The target is a cytochrome b5 heme-binding domain-containing protein from flowering plants. Its site spans helices and loops, with a patch of aromatic and other nonpolar side chains flanked by lysines.

Target sequence: MCDRSSPLRNTMELTAQQLSQYNGTDPSKPIYVAVKGRVYDVTSGKSFYGPGGPYAMFAGKDASRALAKMSKNDEDISPSLDGLSDKEIGVLNDWENKFQAKYPVVARLLN

Starting antibody Fv: VH: QVQLVQSGAEVKKPGSSVKVSCKASGGTSTDHYDHWVRQAPGQGLEWIGRIFTEKGITNYNQKFKGRATITADKSTSTAYMELSSLRSEDTAVYYCARMELMSPNDKIYWGQGTLVTVSS VL: QIQLTQSPSSLSASVGDRVTITCSASSSNMDIYWYQQKPGKAPKAWIYYNTILASGVPSRFSGSGSGTDYTLTISSLQPEDFATYYCQQSLDILATFGGGTKVEIK

Computed backbone of the complex, before any changes:
Amino acid sequence: MCDRSSPLRNTMELTAQQLSQYNGTDPSKPIYVAVKGRVYDVTSGKSFYGPGGPYAMFAGKDASRALAKMSKNDEDISPSLDGLSDKEIGVLNDWENKFQAKYPVVARLLN
Amino acid sequence: QVQLVQSGAEVKKPGSSVKVSCKASGGTSTDHYDHWVRQAPGQGLEWIGRIFTEKGITNYNQKFKGRATITADKSTSTAYMELSSLRSEDTAVYYCARMELMSPNDKIYWGQGTLVTVSS
Amino acid sequence: QIQLTQSPSSLSASVGDRVTITCSASSSNMDIYWYQQKPGKAPKAWIYYNTILASGVPSRFSGSGSGTDYTLTISSLQPEDFATYYCQQSLDILATFGGGTKVEIK
Repeated sequence: MCDRSSPLRNTMELTAQQLSQYNGTDPSKPIYVAVKGRVYDVTSGKSFYGPGGPYAMFAGKDASRALAKMSKNDEDISPSLDGLSDKEIGVLNDWENKFQAKYPVVARLLN
Repeated sequence: QVQLVQSGAEVKKPGSSVKVSCKASGGTSTDHYDHWVRQAPGQGLEWIGRIFTEKGITNYNQKFKGRATITADKSTSTAYMELSSLRSEDTAVYYCARMELMSPNDKIYWGQGTLVTVSS
Repeated sequence: QIQLTQSPSSLSASVGDRVTITCSASSSNMDIYWYQQKPGKAPKAWIYYNTILASGVPSRFSGSGSGTDYTLTISSLQPEDFATYYCQQSLDILATFGGGTKVEIK
């Protein structure tokens, strides 16, 4: 397919189930976190995202809603942005900027 | 806003220990790192270690491993740093610094400092 | 262990001068934080993540850099800017400070 869109045409794509394999419990695998549809390799941040770290609950998950709400609750660990205030969306955008600056994007998250 | 208030200045003899406290008020209580940093007279900042207060997990600068002990008491919102086997070169101002977690801008708050003087 | 080298260790400048302070890291892709410290006071957070000004920091301050080299720049030095500036990183388990840069009035 000849495509005129993104220069990342061969970008790896992951389902939520595949993403869950990169949760830091297997030391031979990298640690991934998804934010706003992008999957980031956060292995260099394993002091935060690895086992026992303050963000370990996000490893292998889409953390978009939780980051927007500044929440560790399991019910908020999801891709859903439904019902978020403008302030919460602004917080999520600040988190997205941090991830873009710190961590490589390795995949897109499939619905 | 978080405010960090440290215990008062101390004069210690070589070979003894000192324990500095850092009491927090006015912020979220559970999700932060508490760091300890010292500054010898006329010198730069030197990191000692930190504690993740929710789980009690500590990390230390290797220089201080074996001499420094960092703890926290959630019920009083107070962190502690104990330094043993004191020597004259441990004379410094000791700071606590709190890094808020679950914040995209990593806000950091500093205590006022505690002068520890080690002399015979 | 990561090393941070600040330069210069001190500088003298006049009000209105452009001032640039550098922080060179022994490893690349650092999250560099900058602190301002005045004598007898605790450090204050000044710049986060190489570029983001802390709340209340004047817009004459900027941070930049990538790879191993990072800078703090003051576009037009003011009397209240005379202080010592420290860079710091904490990407891994061990936090590391640079040696500091003292900015003095000429």

Binder residues are marked HC (heavy chain) or LC (light chain) and numbered sequentially along each chain; unmarked residues are the target's. All structures and outcomes here are computed predictions, not measurements.

Q: HC R50 and LC D92 each only graze S47. What happens with HC R50P/LC D92N?

A: The variant ranks worse than the starting design, our incumbent. No reliable pose emerges, so contacts cannot say why, though proline may distort the base of CDR-H2.

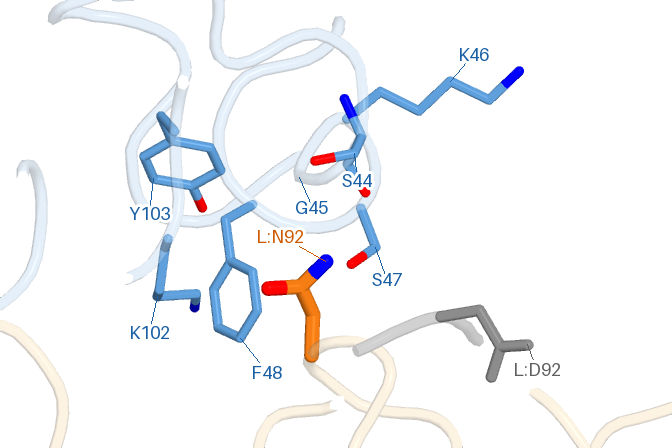
LC D92N overlaid on the earlier pose near S44, S47 and F48, with the old side chain gray, the new orange and target residues blue. Each close-up shows one of several predicted models, with close polar atoms joined by dashes; a bond that most other predictions lack is treated as absent in the text.

Q: In CDR-H3, HC L101 lies against F48, P54 and Y55, and HC P104 against V91, D94 and W95. How does HC L101M/P104V fare?

A: It ranks far worse, and cannot be placed with confidence. Both swaps stay nonpolar, which suggests that shape or loop stiffness matters too.

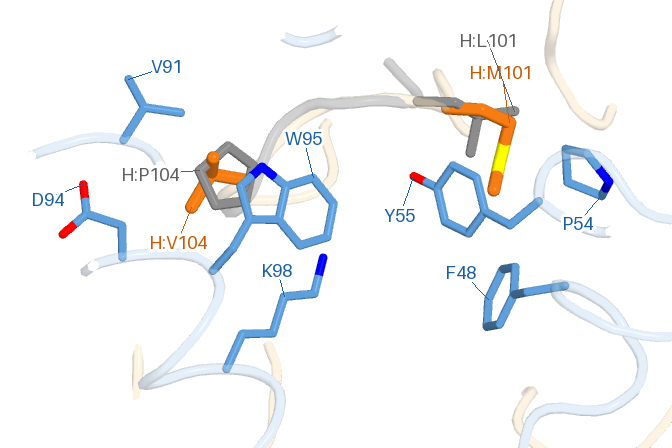
HC L101M/P104V with F48, P54, Y55, V91, D94 and W95.

Q: HC E54 forms a salt bridge with K72, while LC D92 brushes S47. What about HC E54T/LC D92Q?

A: This round ranks worse. Its pose is uncertain, but removing two acids plausibly costs attraction to a lysine-flanked site.

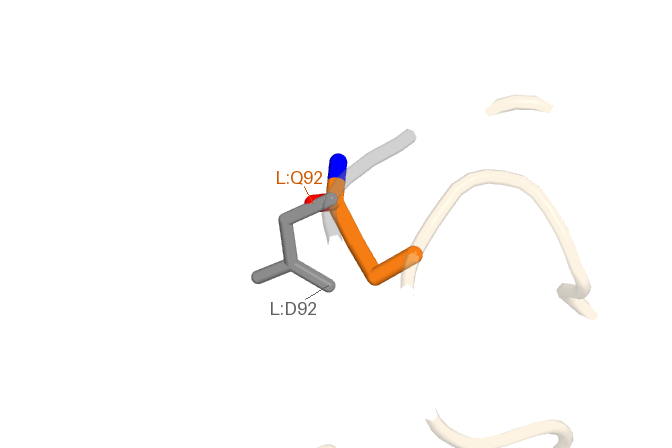
LC D92Q, with no target residue near enough to draw.

Q: HC F52 rests on P54, and HC P104 on V91, D94 and W95. Where does HC F52M/P104Y land?

A: It ranks worse. Methionine still meets P54, but tyrosine keeps only D94, and the bridge from HC E54 to K72 disappears. Compact proline may fit this helix more closely than a large ring.

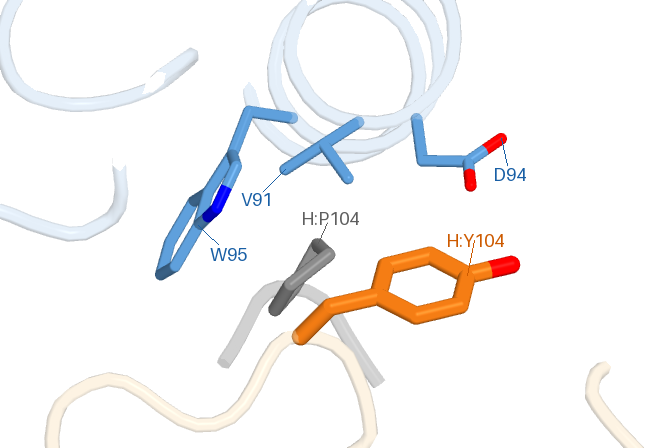
HC P104Y beside V91, D94 and W95.

Q: LC Y49 hydrogen-bonds to K98 and leans on K98 and K102. What does LC Y49F, which removes the hydroxyl, do?

A: The ranking is about the same, and the incumbent stays. The ring still touches both lysines, so the lost hydrogen bond seems to contribute little.

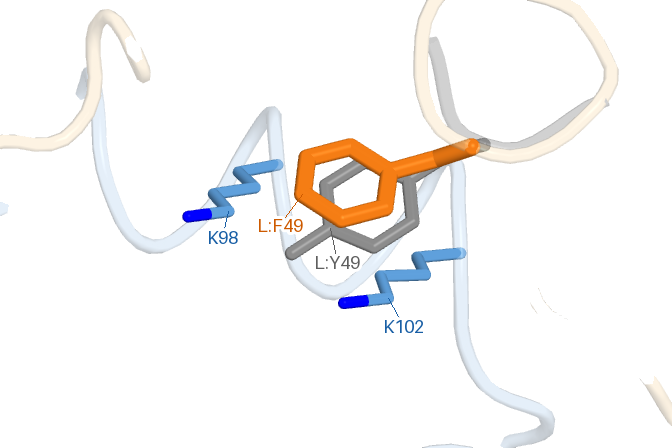
LC Y49F near K98 and K102, with the old binder overlaid on the new pose.

Q: And if that tyrosine, lying against both lysines, becomes an acid through LC Y49E?

A: Roughly level again, so tyrosine remains. Glutamate forms a salt bridge with K98 but leaves K102. Elsewhere, HC Y33 gains a hydrogen bond to the S47 backbone and HC P104 loses V91. Gains and losses may cancel.

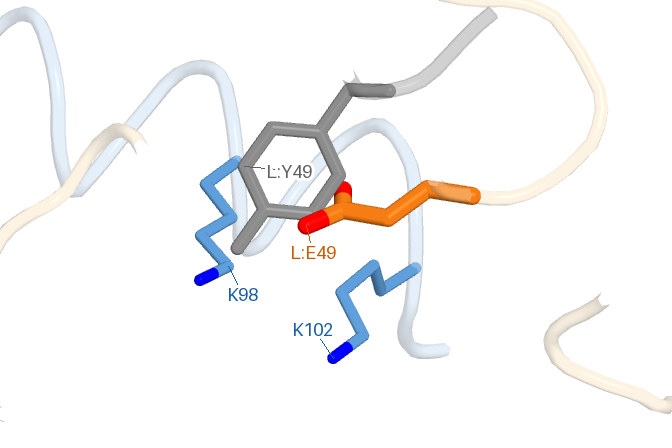
LC Y49E beside K98 and K102.

Q: HC F52 touches P54, and HC L101 touches F48, P54 and Y55. What comes of HC F52V/L101F?

A: The pair ranks far worse, with no dependable pose. Valine may fall short of P54, or phenylalanine may crowd the patch; the two effects cannot be separated.

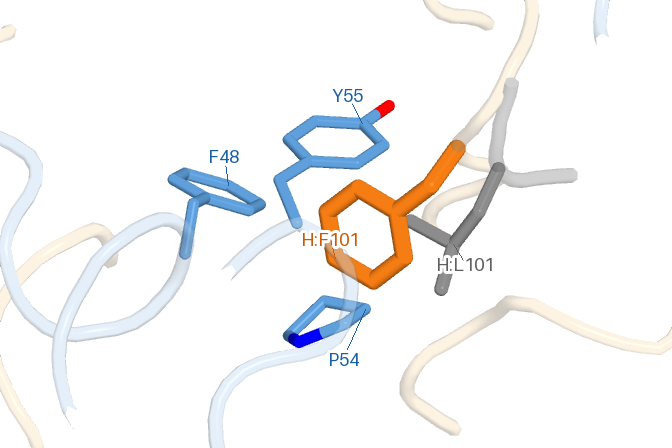
HC L101F with F48, P54 and Y55.

Q: HC M102 makes a backbone hydrogen bond to Y55 and contacts Y55, F58, M70, S71 and K72. LC L91 skims S44 and S47. How does HC M102L/LC L91H compare?

A: It ranks far better and becomes the incumbent. Leucine keeps the backbone bond and contact with Y55, F58 and M70. Histidine settles against S44 and hydrogen-bonds to its backbone, and both LC H91 and HC Y33 gain backbone-mediated bonds to S47. The new polar contacts, a neater leucine fit, or both could be responsible.

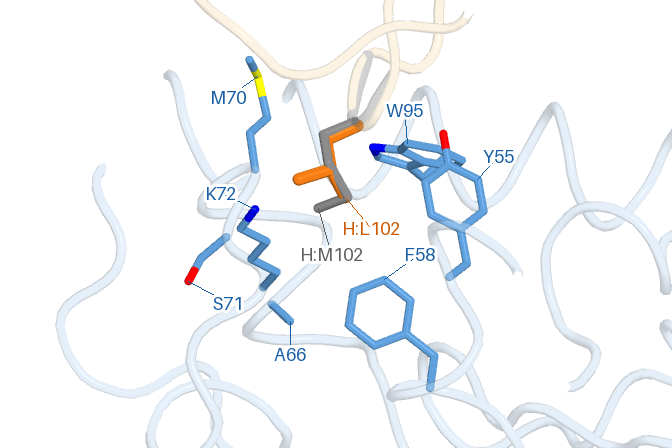
HC M102L among Y55, F58, M70, S71 and K72.

Q: HC I57 rests on G52, HC L102 meets Y55, F58 and M70, and LC S90 has a backbone hydrogen bond to S47. What follows from HC I57L/HC L102I/LC S90R?

A: This round ranks far worse. HC I102 keeps its partners and adds S71 and K72, but HC L57 hardly reaches G52 and LC R90 only grazes F48. S47 loses its bonds to LC position 90 and HC Y33, and HC L101 leaves F48. Disturbance around S47 and F48 is a likely cost.

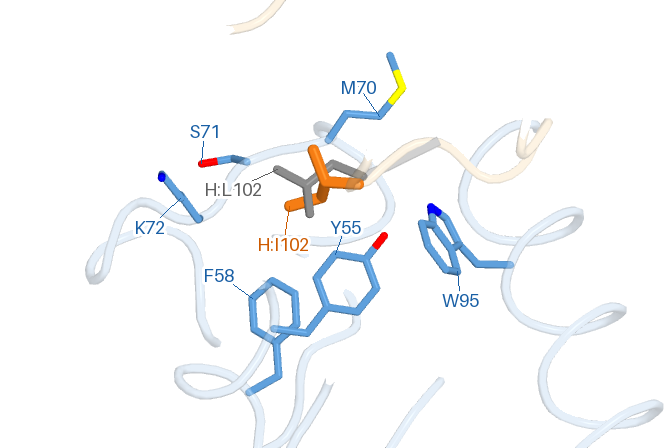
HC L102I among Y55, F58, M70, S71 and K72.

Q: HC N105 has no lasting contact with the target. What does HC N105Y bring?

A: The design ranks better, and the swap is kept. Tyrosine lies against D94 and hydrogen-bonds to it, while HC L102 picks up K72. The longer side chain probably spans a gap that asparagine cannot.

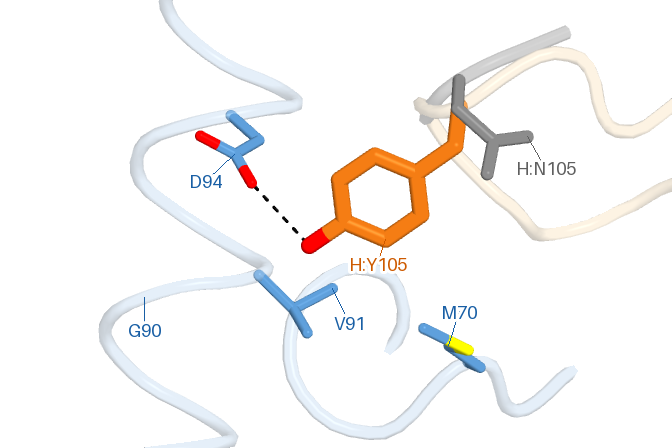
HC N105Y near M70, G90, V91 and D94.

Q: HC S103 lightly touches Y55, W95 and K98, HC D106 forms a salt bridge with K98, and LC N29 has no stable partner. What of HC S103T/HC D106G/LC N29K?

A: It ranks better, and all three carry forward. Glycine gives up the bridge, threonine grazes Y55, M70 and W95, and lysine just reaches K102. LC H91 takes over from LC Y49 against K102, and its S44 backbone bond registers anew. These contacts do not clearly explain the gain; glycine may let the loop relax.

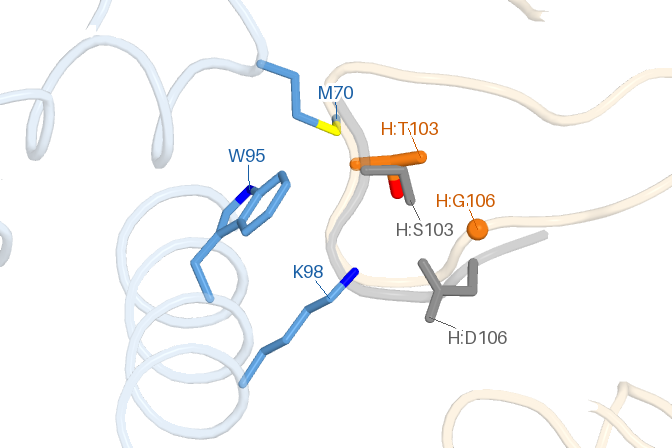
HC S103T/D106G with M70, W95 and K98.

Q: LC M30 makes no persistent contact, and LC D92 still skims S47. How does LC M30L/D92S do?

A: About the same, leaving the incumbent in place. Neither position gains a partner, and LC H91 slips off K102. Both swaps appear peripheral.

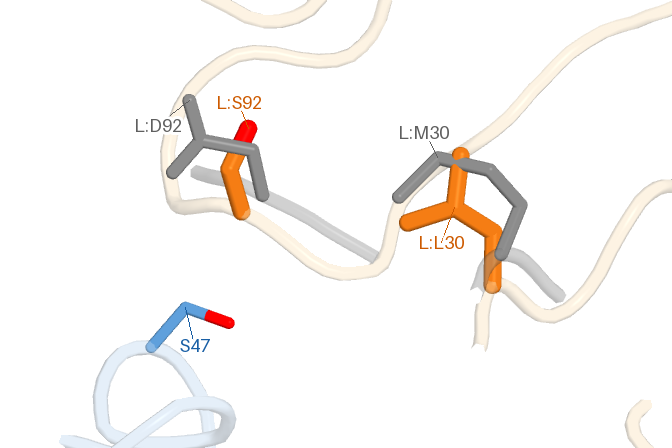
LC M30L/D92S, shown with S47.

Q: HC F52 sets its ring against P54. What is the effect of HC F52S?

A: The variant ranks worse. Serine holds no contact, HC Y33 loses F48 and LC H91 no longer leans on S44, although HC M99 gains F48. This lone swap suggests that the ring both covers P54 and steadies the wider interface.

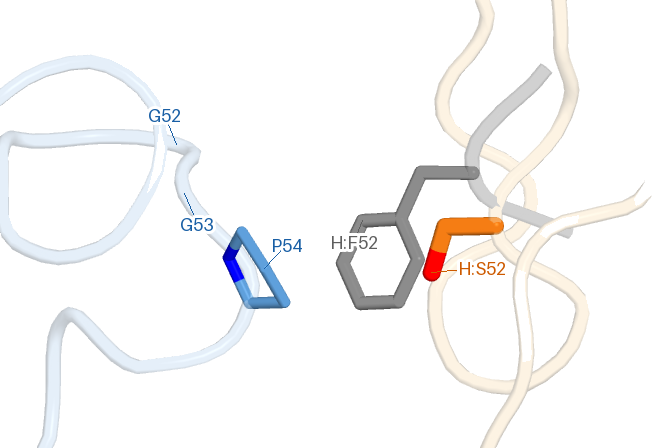
HC F52S near G52, G53 and P54.

Q: HC T103 brushes Y55, M70 and W95, HC P104 sits on V91, D94 and W95, and LC I93 on S47. What happens with HC T103I/HC P104W/LC I93T?

A: It ranks far worse and yields no trustworthy pose. Tryptophan may be too bulky for the proline's place, though either companion swap could contribute.

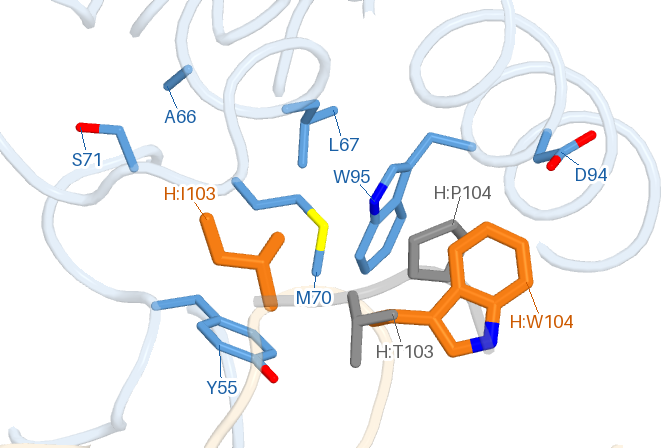
HC T103I/P104W with Y55, M70, D94 and W95.

Q: HC I57 contacts G52, and LC S90 now only grazes F48. Where does HC I57Y/LC S90L fall?

A: Far worse than the incumbent. Local contacts look similar, and HC P104 gains a backbone bond to K98. However, HC L102 leaves K72, and the hydrogen bonds from HC Y105 to D94 and LC H91 to S44 vanish. Added bulk may shift the whole binder.

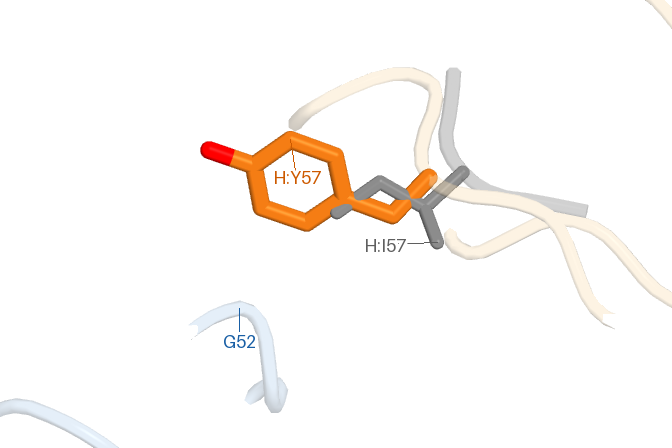
HC I57Y beside G52.

The best design comes from round eleven. It carries HC M102L/S103T/N105Y/D106G and LC N29K/L91H, and ranks far better than the start, with a confidently predicted interface.

Final sequence: VH: QVQLVQSGAEVKKPGSSVKVSCKASGGTSTDHYDHWVRQAPGQGLEWIGRIFTEKGITNYNQKFKGRATITADKSTSTAYMELSSLRSEDTAVYYCARMELLTPYGKIYWGQGTLVTVSS VL: QIQLTQSPSSLSASVGDRVTITCSASSSKMDIYWYQQKPGKAPKAWIYYNTILASGVPSRFSGSGSGTDYTLTISSLQPEDFATYYCQQSHDILATFGGGTKVEIK

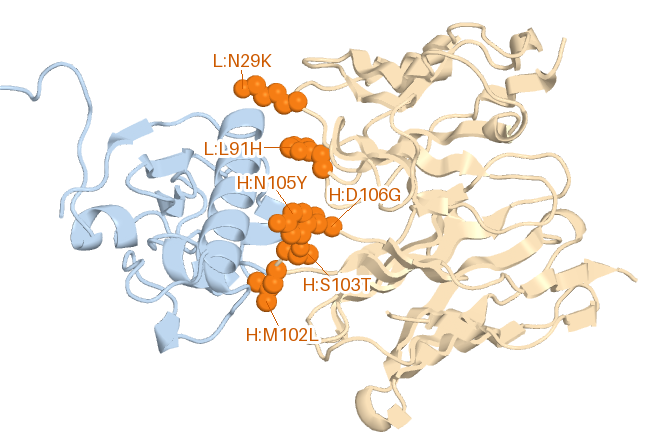
The final complex, with the target pale blue, the binder pale orange and side chains that differ from the start as orange spheres.

So what does this target want? The predictions favor a nonpolar CDR-H3 center: HC L101 on P54 and Y55, HC L102 on Y55 and F58, and compact HC P104 on V91, D94 and W95. Aromatic HC Y33 and HC F52 cover P54. Around that center, they favor rings that can hydrogen-bond, HC Y105 to D94 and LC H91 to the S44 backbone, though only the tyrosine is tested alone.

Acids meet the flanking lysines, with HC D31 and HC E54 at K72 and LC D31 at K102. K98 seems less demanding: LC position 49 accepts tyrosine, phenylalanine or glutamate, and the best design does without the HC D106 bridge.

The predictions argue against shrinking HC F52 to serine. With less certainty, because these swaps come in combinations, they also discourage replacing HC L101 or HC P104, neutralizing HC E54, changing HC I57, or putting a large side chain at LC position 90.